Substitutions in a minibinder against a Knr4/Smi1-like domain-containing protein

Target sequence: MDKTIALLSKYLDGDFRVSPMSPERIQKIDIDSVEKDLGVRFPEEYVFHLLAKDAEILPERGLFIEVKEEIWERPKLYDVGEAWSFLYGIHTYTACQESEDWMTLSITGKEFIEETGIKAVPILKLIGDANCYCTDENGNIVKYNHEENIIEPTNMNFWEILELELKELKERKEKKKN

Starting binder sequence: SRARRILEERFPRIGEENPGLVSAVLFLSERGDPSDLKLLVYKSRRFVEELEGPEREAAQELHDELEAAVEEILQ

Predicted complex (target, then binder):
Amino acid sequence: MDKTIALLSKYLDGDFRVSPMSPERIQKIDIDSVEKDLGVRFPEEYVFHLLAKDAEILPERGLFIEVKEEIWERPKLYDVGEAWSFLYGIHTYTACQESEDWMTLSITGKEFIEETGIKAVPILKLIGDANCYCTDENGNIVKYNHEENIIEPTNMNFWEILELELKELKERKEKKKN
Amino acid sequence: SRARRILEERFPRIGEENPGLVSAVLFLSERGDPSDLKLLVYKSRRFVEELEGPEREAAQELHDELEAAVEEILQ
């Protein structure tokens, strides 16, 4: 079973929507082009996630993971109590150039490097948080600390950060629902 | 702040009618990640697309102003 799908199924319930924002499945050469253009290395687990070789569903990736429209249709989106909690979602990225700019690796990676001066590429985004998970030029998964403009080691692989953040997202949704 | 001035020029009454939206735009612009304003615009577009009739028209007007404000903020 595809590991991405297994983790989604483990943590996400019917209150969530998962949308592939990439119009098509990518190939290894697309990933290689991003690595070459940006001067970074993607770790093996992340490459497996992107290629989705064993995936029967959502093989396009570029996953936008959000709490369903209850927030949109109620004053909650427009009546956000604390600003940092206005969007309850996370998203991954894709090497597909035809995807939304805000999750296209080559675009967001270039912008990140230019804006921070750090040779790293965002790979997992917590919506509303200026911190993010990145891969550095050596293939390590690091966390960007925007307040200090530094990257910090996570000592986790892609599956571990994805599982952690899916669990945290579910917990945030349960707190908001109650 | 620049984001507040842009919002106030486009939405004189938005703080009264849409306080959460104003709060989200200002948070993303000043403390969060301004690039997430693109996600906010995307979600707003989807919200409009799920409505019909007069509600859709009203939401479309708000969306158009939000999109324009975000474009100016991100310049």

All structures and binding outcomes here are predictions from modeled interfaces, not measurements.

1. Problem: With the starting design as the baseline, what do the binder substitutions L39W, K43R and R46Y do together? Solution: They cause a large predicted loss, and the baseline stays. All three lie in helix 4, where L39 rests against target W102 and I127, K43 touches target F64 and forms a salt bridge with E66, and R46 has no lasting contact. The variant cannot be placed reliably on the target. Tryptophan may crowd position 39, but its effect cannot be separated from the others.

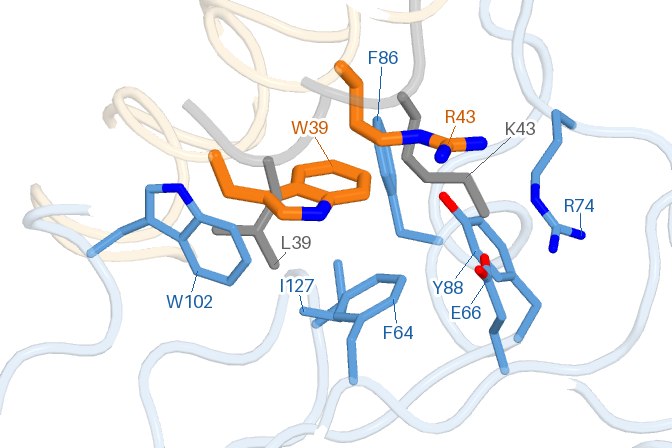
L39W and K43R near target F64, E66, W102 and I127, with old side chains gray, new ones orange and target residues blue. Throughout, dashed lines are the polar contacts of just the one model drawn; the discussion ignores those that don't recur across predictions.

2. Problem: How does the binder fare with S23Y and L40M? Solution: Predicted binding is about the same, so neither is kept. In helix 3, tyrosine reaches target G81 and E82, where serine had no regular partner. In helix 4, methionine gives up the contact L40 made with target F86. The changes may offset each other, or both may matter little.

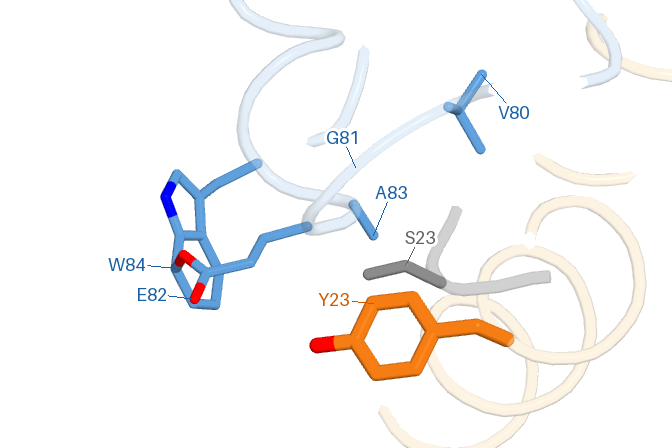
S23Y beside target V80, G81, E82, A83 and W84.

3. Problem: What happens with L28Y, in helix 3? Solution: There is no clear predicted gain or loss, and the baseline stands. L28 only grazes target G128, while tyrosine lies against target F86 as the binder shifts. Aromatic rings often pair well, but this pairing brings no evident net benefit.

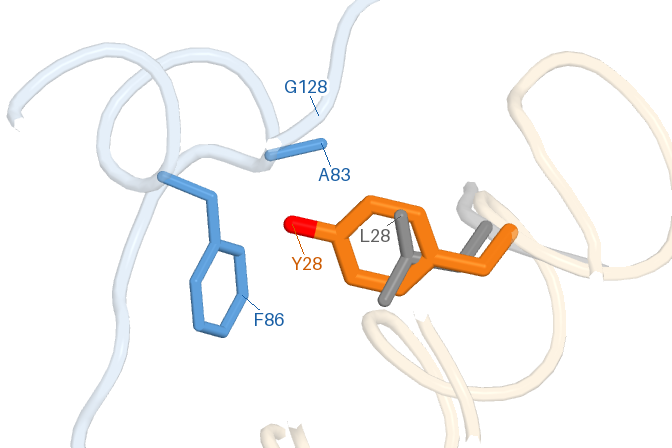
L28Y with target A83, F86 and G128.

4. Problem: What follows from reversing a charge in helix 4 with E50R? Solution: The variant is a better predicted binder and becomes the baseline. Neither side chain holds a consistent contact with the target, but the binder repositions, and its R31 gains a backbone-to-backbone hydrogen bond with target A130. Arginine may suit the nearby acidic target residues E69 and E73 better than glutamate does, though no direct contact confirms this.

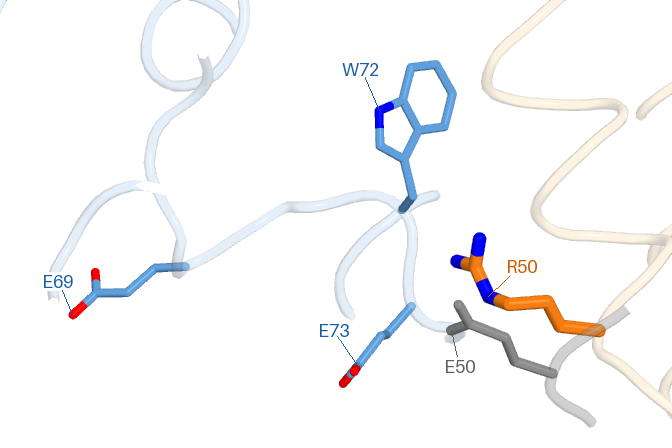
E50R with target E69, W72 and E73.

5. Problem: What is the effect of K38F, in helix 4? Solution: A large predicted loss results, and K38 stays. Lysine lies against target W102, whereas the phenylalanine variant has no dependable modeled placement. A flexible chain with a charged tip seems to fit beside this tryptophan in a way that a rigid ring does not.

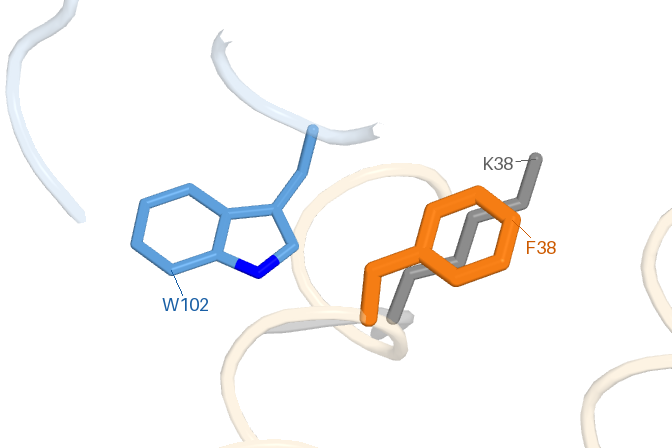
K38F next to target W102.

6. Problem: How does the pair R31M and L51D compare with the baseline? Solution: It makes a much poorer predicted binder and is dropped. R31, in helix 3, bonds through its backbone to target A130, and the loop residue L51 has no settled contact. The variant's position on the target is uncertain. Methionine could make the same backbone bond, so the contacts do not explain the loss.

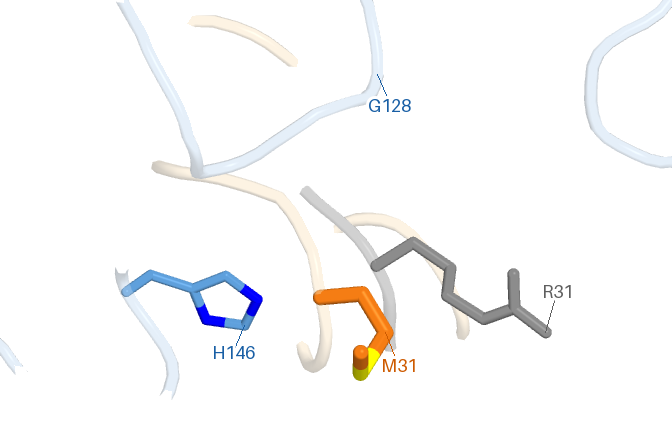
R31M with target G128 and H146.

7. Problem: What does K43V do on its own? Solution: It brings a large predicted loss, leaving the baseline unchanged. The hydrocarbon stretch of K43 meets target F64, and its positive tip pairs with target E66. With valine, no reliable complex emerges. Short, uncharged and less suited to a helix, valine probably cannot do either job.

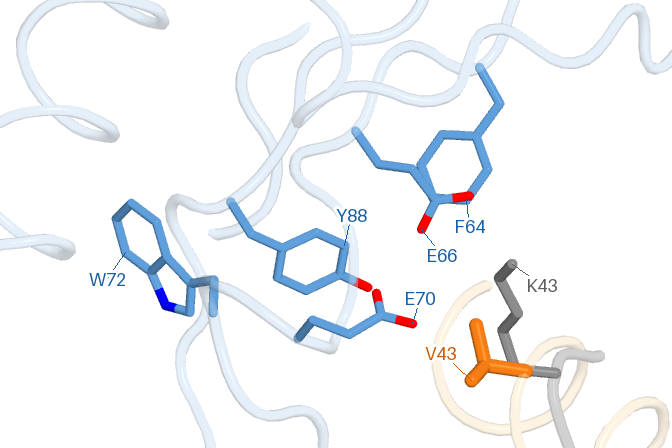
K43V with target F64, E66, E70, W72 and Y88.

8. Problem: What comes of combining L39A, Y42W and F47R in helix 4? Solution: The result is a predicted gain, and all three enter the baseline. L39 touched target F64, W102 and I127, of which alanine keeps W102. Y42 touched target E100 and W102, while tryptophan spreads across M21, F64, W102 and M103. Position 47 trades contact with target W72 for a faint touch on E69.

The binder also shifts: K43 gains a salt bridge with target E69, R50 meets target R17 despite their like charges, and the R31 backbone bond disappears. Alanine may leave room for the large ring to cover this hydrophobic patch, but no substitution can be credited alone.

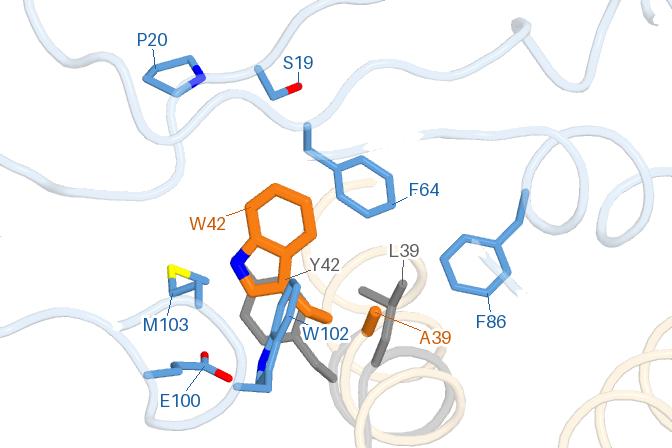
Y42W and L39A with target F64, F86, E100, W102 and M103.

9. Problem: What does K38F do in this new baseline? Solution: The predicted loss is again large, and it is rejected. K38 now forms a salt bridge with target D101 as well as touching W102, and phenylalanine keeps only the latter contact. As the binder moves, its F27 meets target F86, but K43 loses target E69. The missing D101 bridge is unlikely to be the whole reason, since K38F also costs heavily in trial 5, where that bridge is absent.

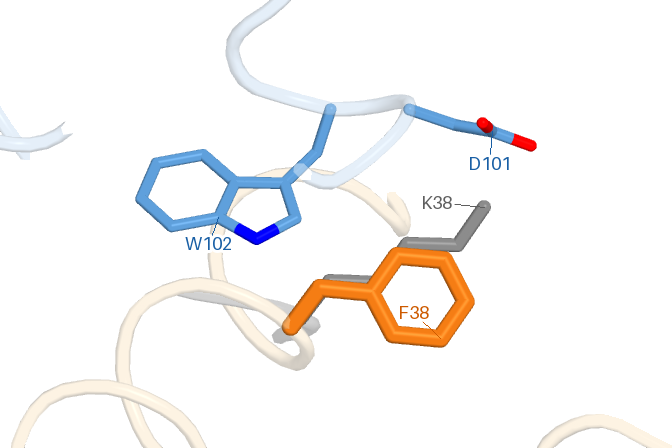
K38F beside target D101 and W102.

10. Problem: What happens when F27Q is paired with D36A? Solution: Together they give a much poorer predicted binder, and neither is kept. F27, in helix 3, leans on target L87. D36, in helix 4, forms a salt bridge with target K125, touches I127 and hydrogen-bonds to the backbone of G128. The variant finds no convincing placement. Alanine can make neither polar interaction, a plausible cause, although F27Q may contribute.

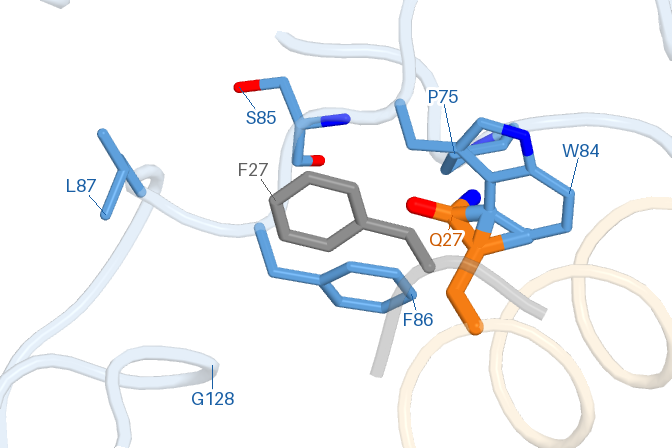
F27Q with target W84, F86, L87 and G128.

11. Problem: How does D36Q fare alone? Solution: It produces a large predicted loss, so D36 remains. Glutamine still touches target K125, but the salt bridge, the I127 contact and the G128 hydrogen bond are gone. A longer, neutral side chain appears to be a poor stand-in for aspartate at this target loop.

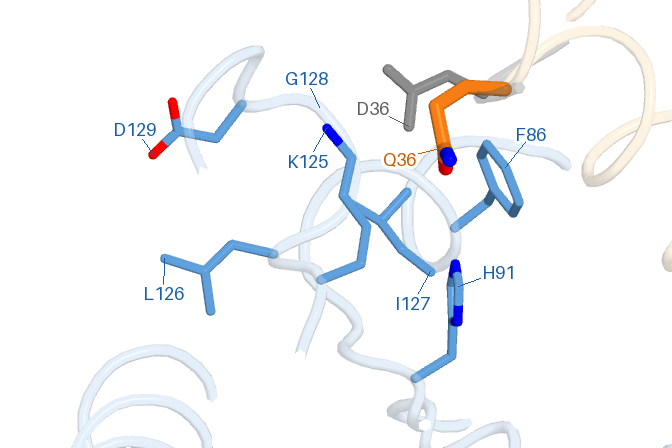
D36Q with target K125, L126, I127, G128 and D129.

12. Problem: What do A39P, L40Y and R46F do together in helix 4? Solution: This is a far poorer predicted binder, and the baseline holds. Proline adds target F64 to the W102 contact, position 40 moves from target F86 to Y78, and position 46 loses its light touch on target S19. In the altered arrangement, binder D33 meets target A130 and R50 no longer rests on target R17. Proline may distort the helix, though this trial does not isolate it.

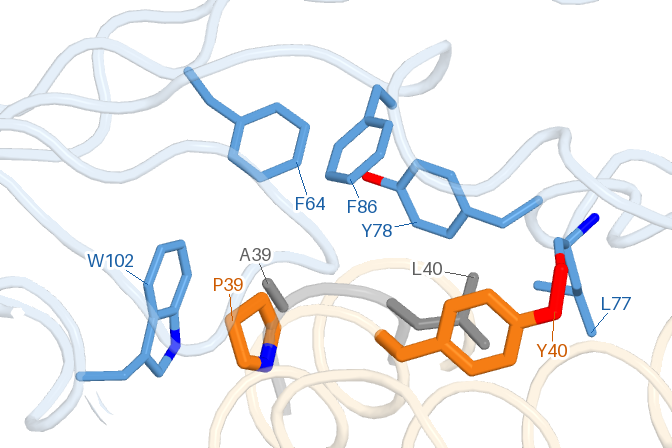
A39P and L40Y with target F64, Y78, F86 and W102.

13. Problem: What is the effect of lengthening the acidic side chain with D36E? Solution: There is a predicted loss, milder than with glutamine, and it is not adopted. Glutamate keeps the salt bridge to target K125, the I127 contact and the G128 hydrogen bond. Binder R31 also bonds to the G128 backbone, while K43 loses its bridge to target E69. Charge seems to preserve the local interactions, but the extra length may hold the helix less favorably.

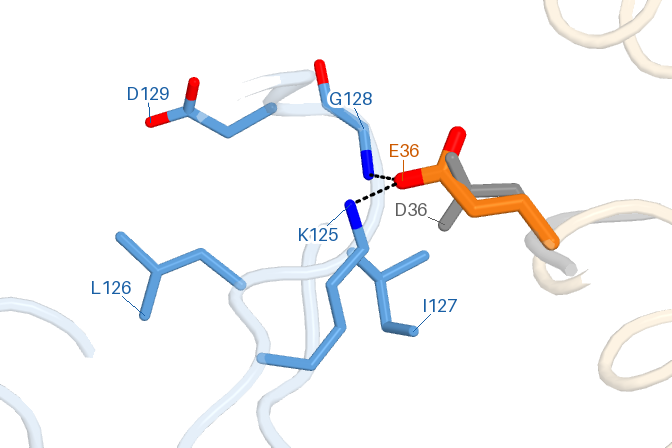
D36E beside target K125, I127 and G128.

14. Problem: How do K38F and K43V behave in combination? Solution: A large predicted loss follows, and both lysines stay. In the baseline, K38 engages target D101 and W102, while K43 bridges to target E66 and E69 and touches F86, with the like-charged R17 close by. The variant cannot be positioned with confidence, in keeping with the earlier cost of each substitution alone.

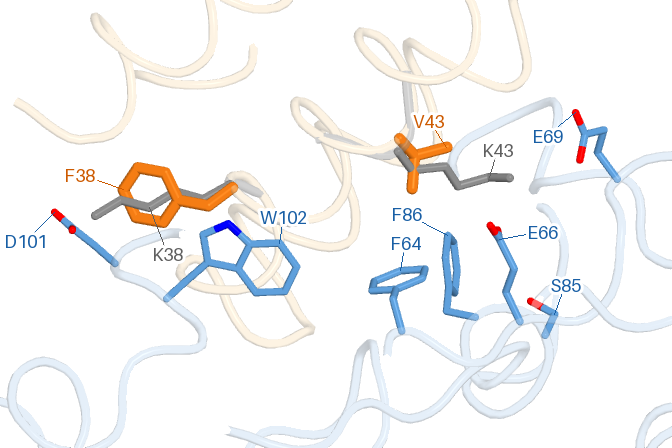
K43V and K38F with target E66, E69, F86, D101 and W102.

15. Problem: What does D33S do in the loop before helix 4? Solution: Predicted binding is essentially unchanged, and the baseline is retained. Both side chains merely brush target K125 and A130. The binder resettles, with K43 gaining target F64 and losing E69, and R50 easing off target R17. The charge at this peripheral position seems to matter little.

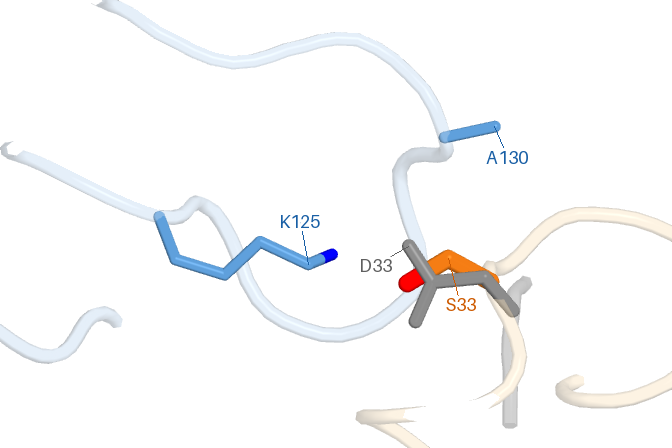
D33S with target K125 and A130.

16. Problem: What happens with D36Y? Solution: The binder suffers a large predicted loss, and aspartate stays. No trustworthy complex is modeled. Tyrosine is bulky and neutral, so it probably cannot reproduce the close pairing of aspartate with target K125 and the G128 backbone.

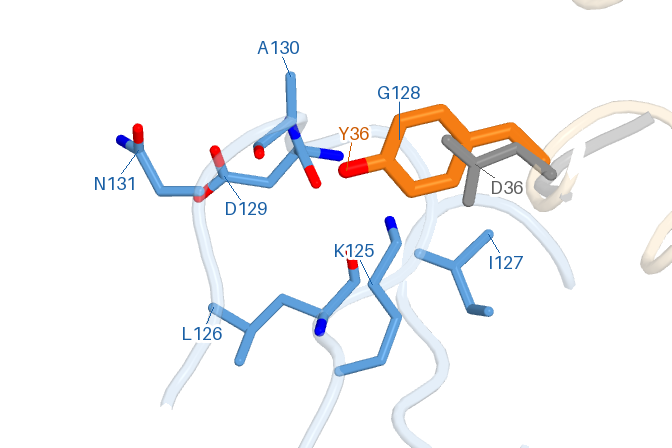
D36Y, with the variant laid onto the earlier design's pose, beside target K125, I127 and G128.

17. Problem: How does the design fare with F27A and E65D? Solution: It is a better predicted binder, and both join the baseline. Alanine gives up the contact between F27 and target L87, while position 65, in helix 5, has no persistent target contact before or after. The contacts do not account for the gain, and either substitution could be responsible.

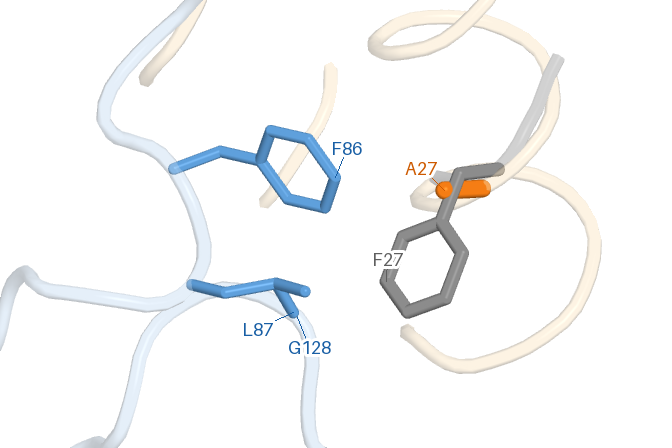
F27A with target F86, L87 and G128.

18. Problem: What do S23A, D36Y and L40Y do together? Solution: They lead to a large predicted loss and are discarded. In the baseline, S23 only skims target V80 and L40 has no stable contact, whereas D36 engages target K125, I127 and G128. The variant lacks a reliable placement. D36Y does similar damage alone, so it is probably enough to explain this result.

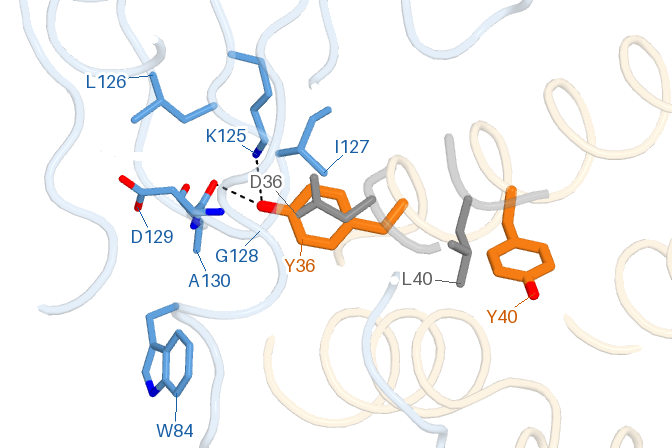
D36Y and L40Y with target W84, K125, I127 and G128.

The best design is the baseline from trial 17, carrying F27A, L39A, Y42W, F47R, E50R and E65D. It is a far better predicted binder than the start, and its interface is modeled with confidence.

Final binder sequence: SRARRILEERFPRIGEENPGLVSAVLALSERGDPSDLKALVWKSRRRVERLEGPEREAAQELHDDLEAAVEEILQ

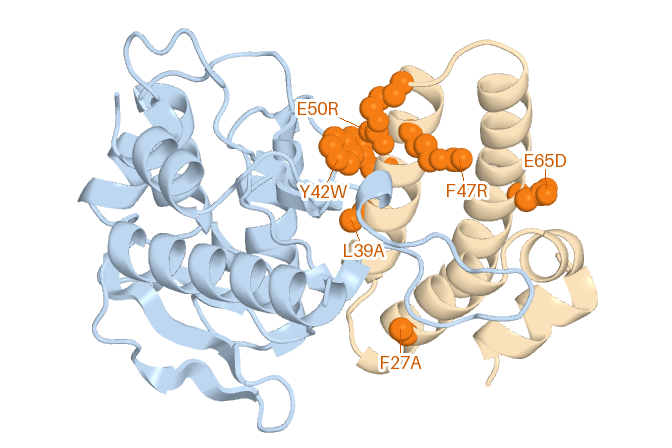
The whole final complex, with the target pale blue, the binder pale orange and the side chains that differ from the start as orange spheres.

For this target, the predictions favor an interface carried mainly by binder helix 4. Position 36 wants a short, acidic aspartate to pair with target K125, touch I127 and bond to the G128 backbone. Positions 38 and 43 favor long, positive lysines, the first lying against target W102 and the second bridging to E66. A large aromatic W42 covers target M21, F64, W102 and M103, with a small A39 beside it, although these two arrive together with R47 and their separate value is unknown.

Positive side chains farther along the helix also suit the model. R45 pairs with target E100, and R50, favored over glutamate, ends up paired with target E69 despite lying close to R17. From helix 3, the nonpolar A24 and L28 rest against target F86.

The predictions argue against lengthening or neutralizing D36, placing phenylalanine at 38, or placing valine at 43. Tryptophan or proline at 39 and tyrosine at 40 are suspect, but appear only alongside other substitutions. Extra aromatic contact is not a benefit in itself: tyrosine at 28, or at 23 together with L40M, leaves predicted binding about where it was.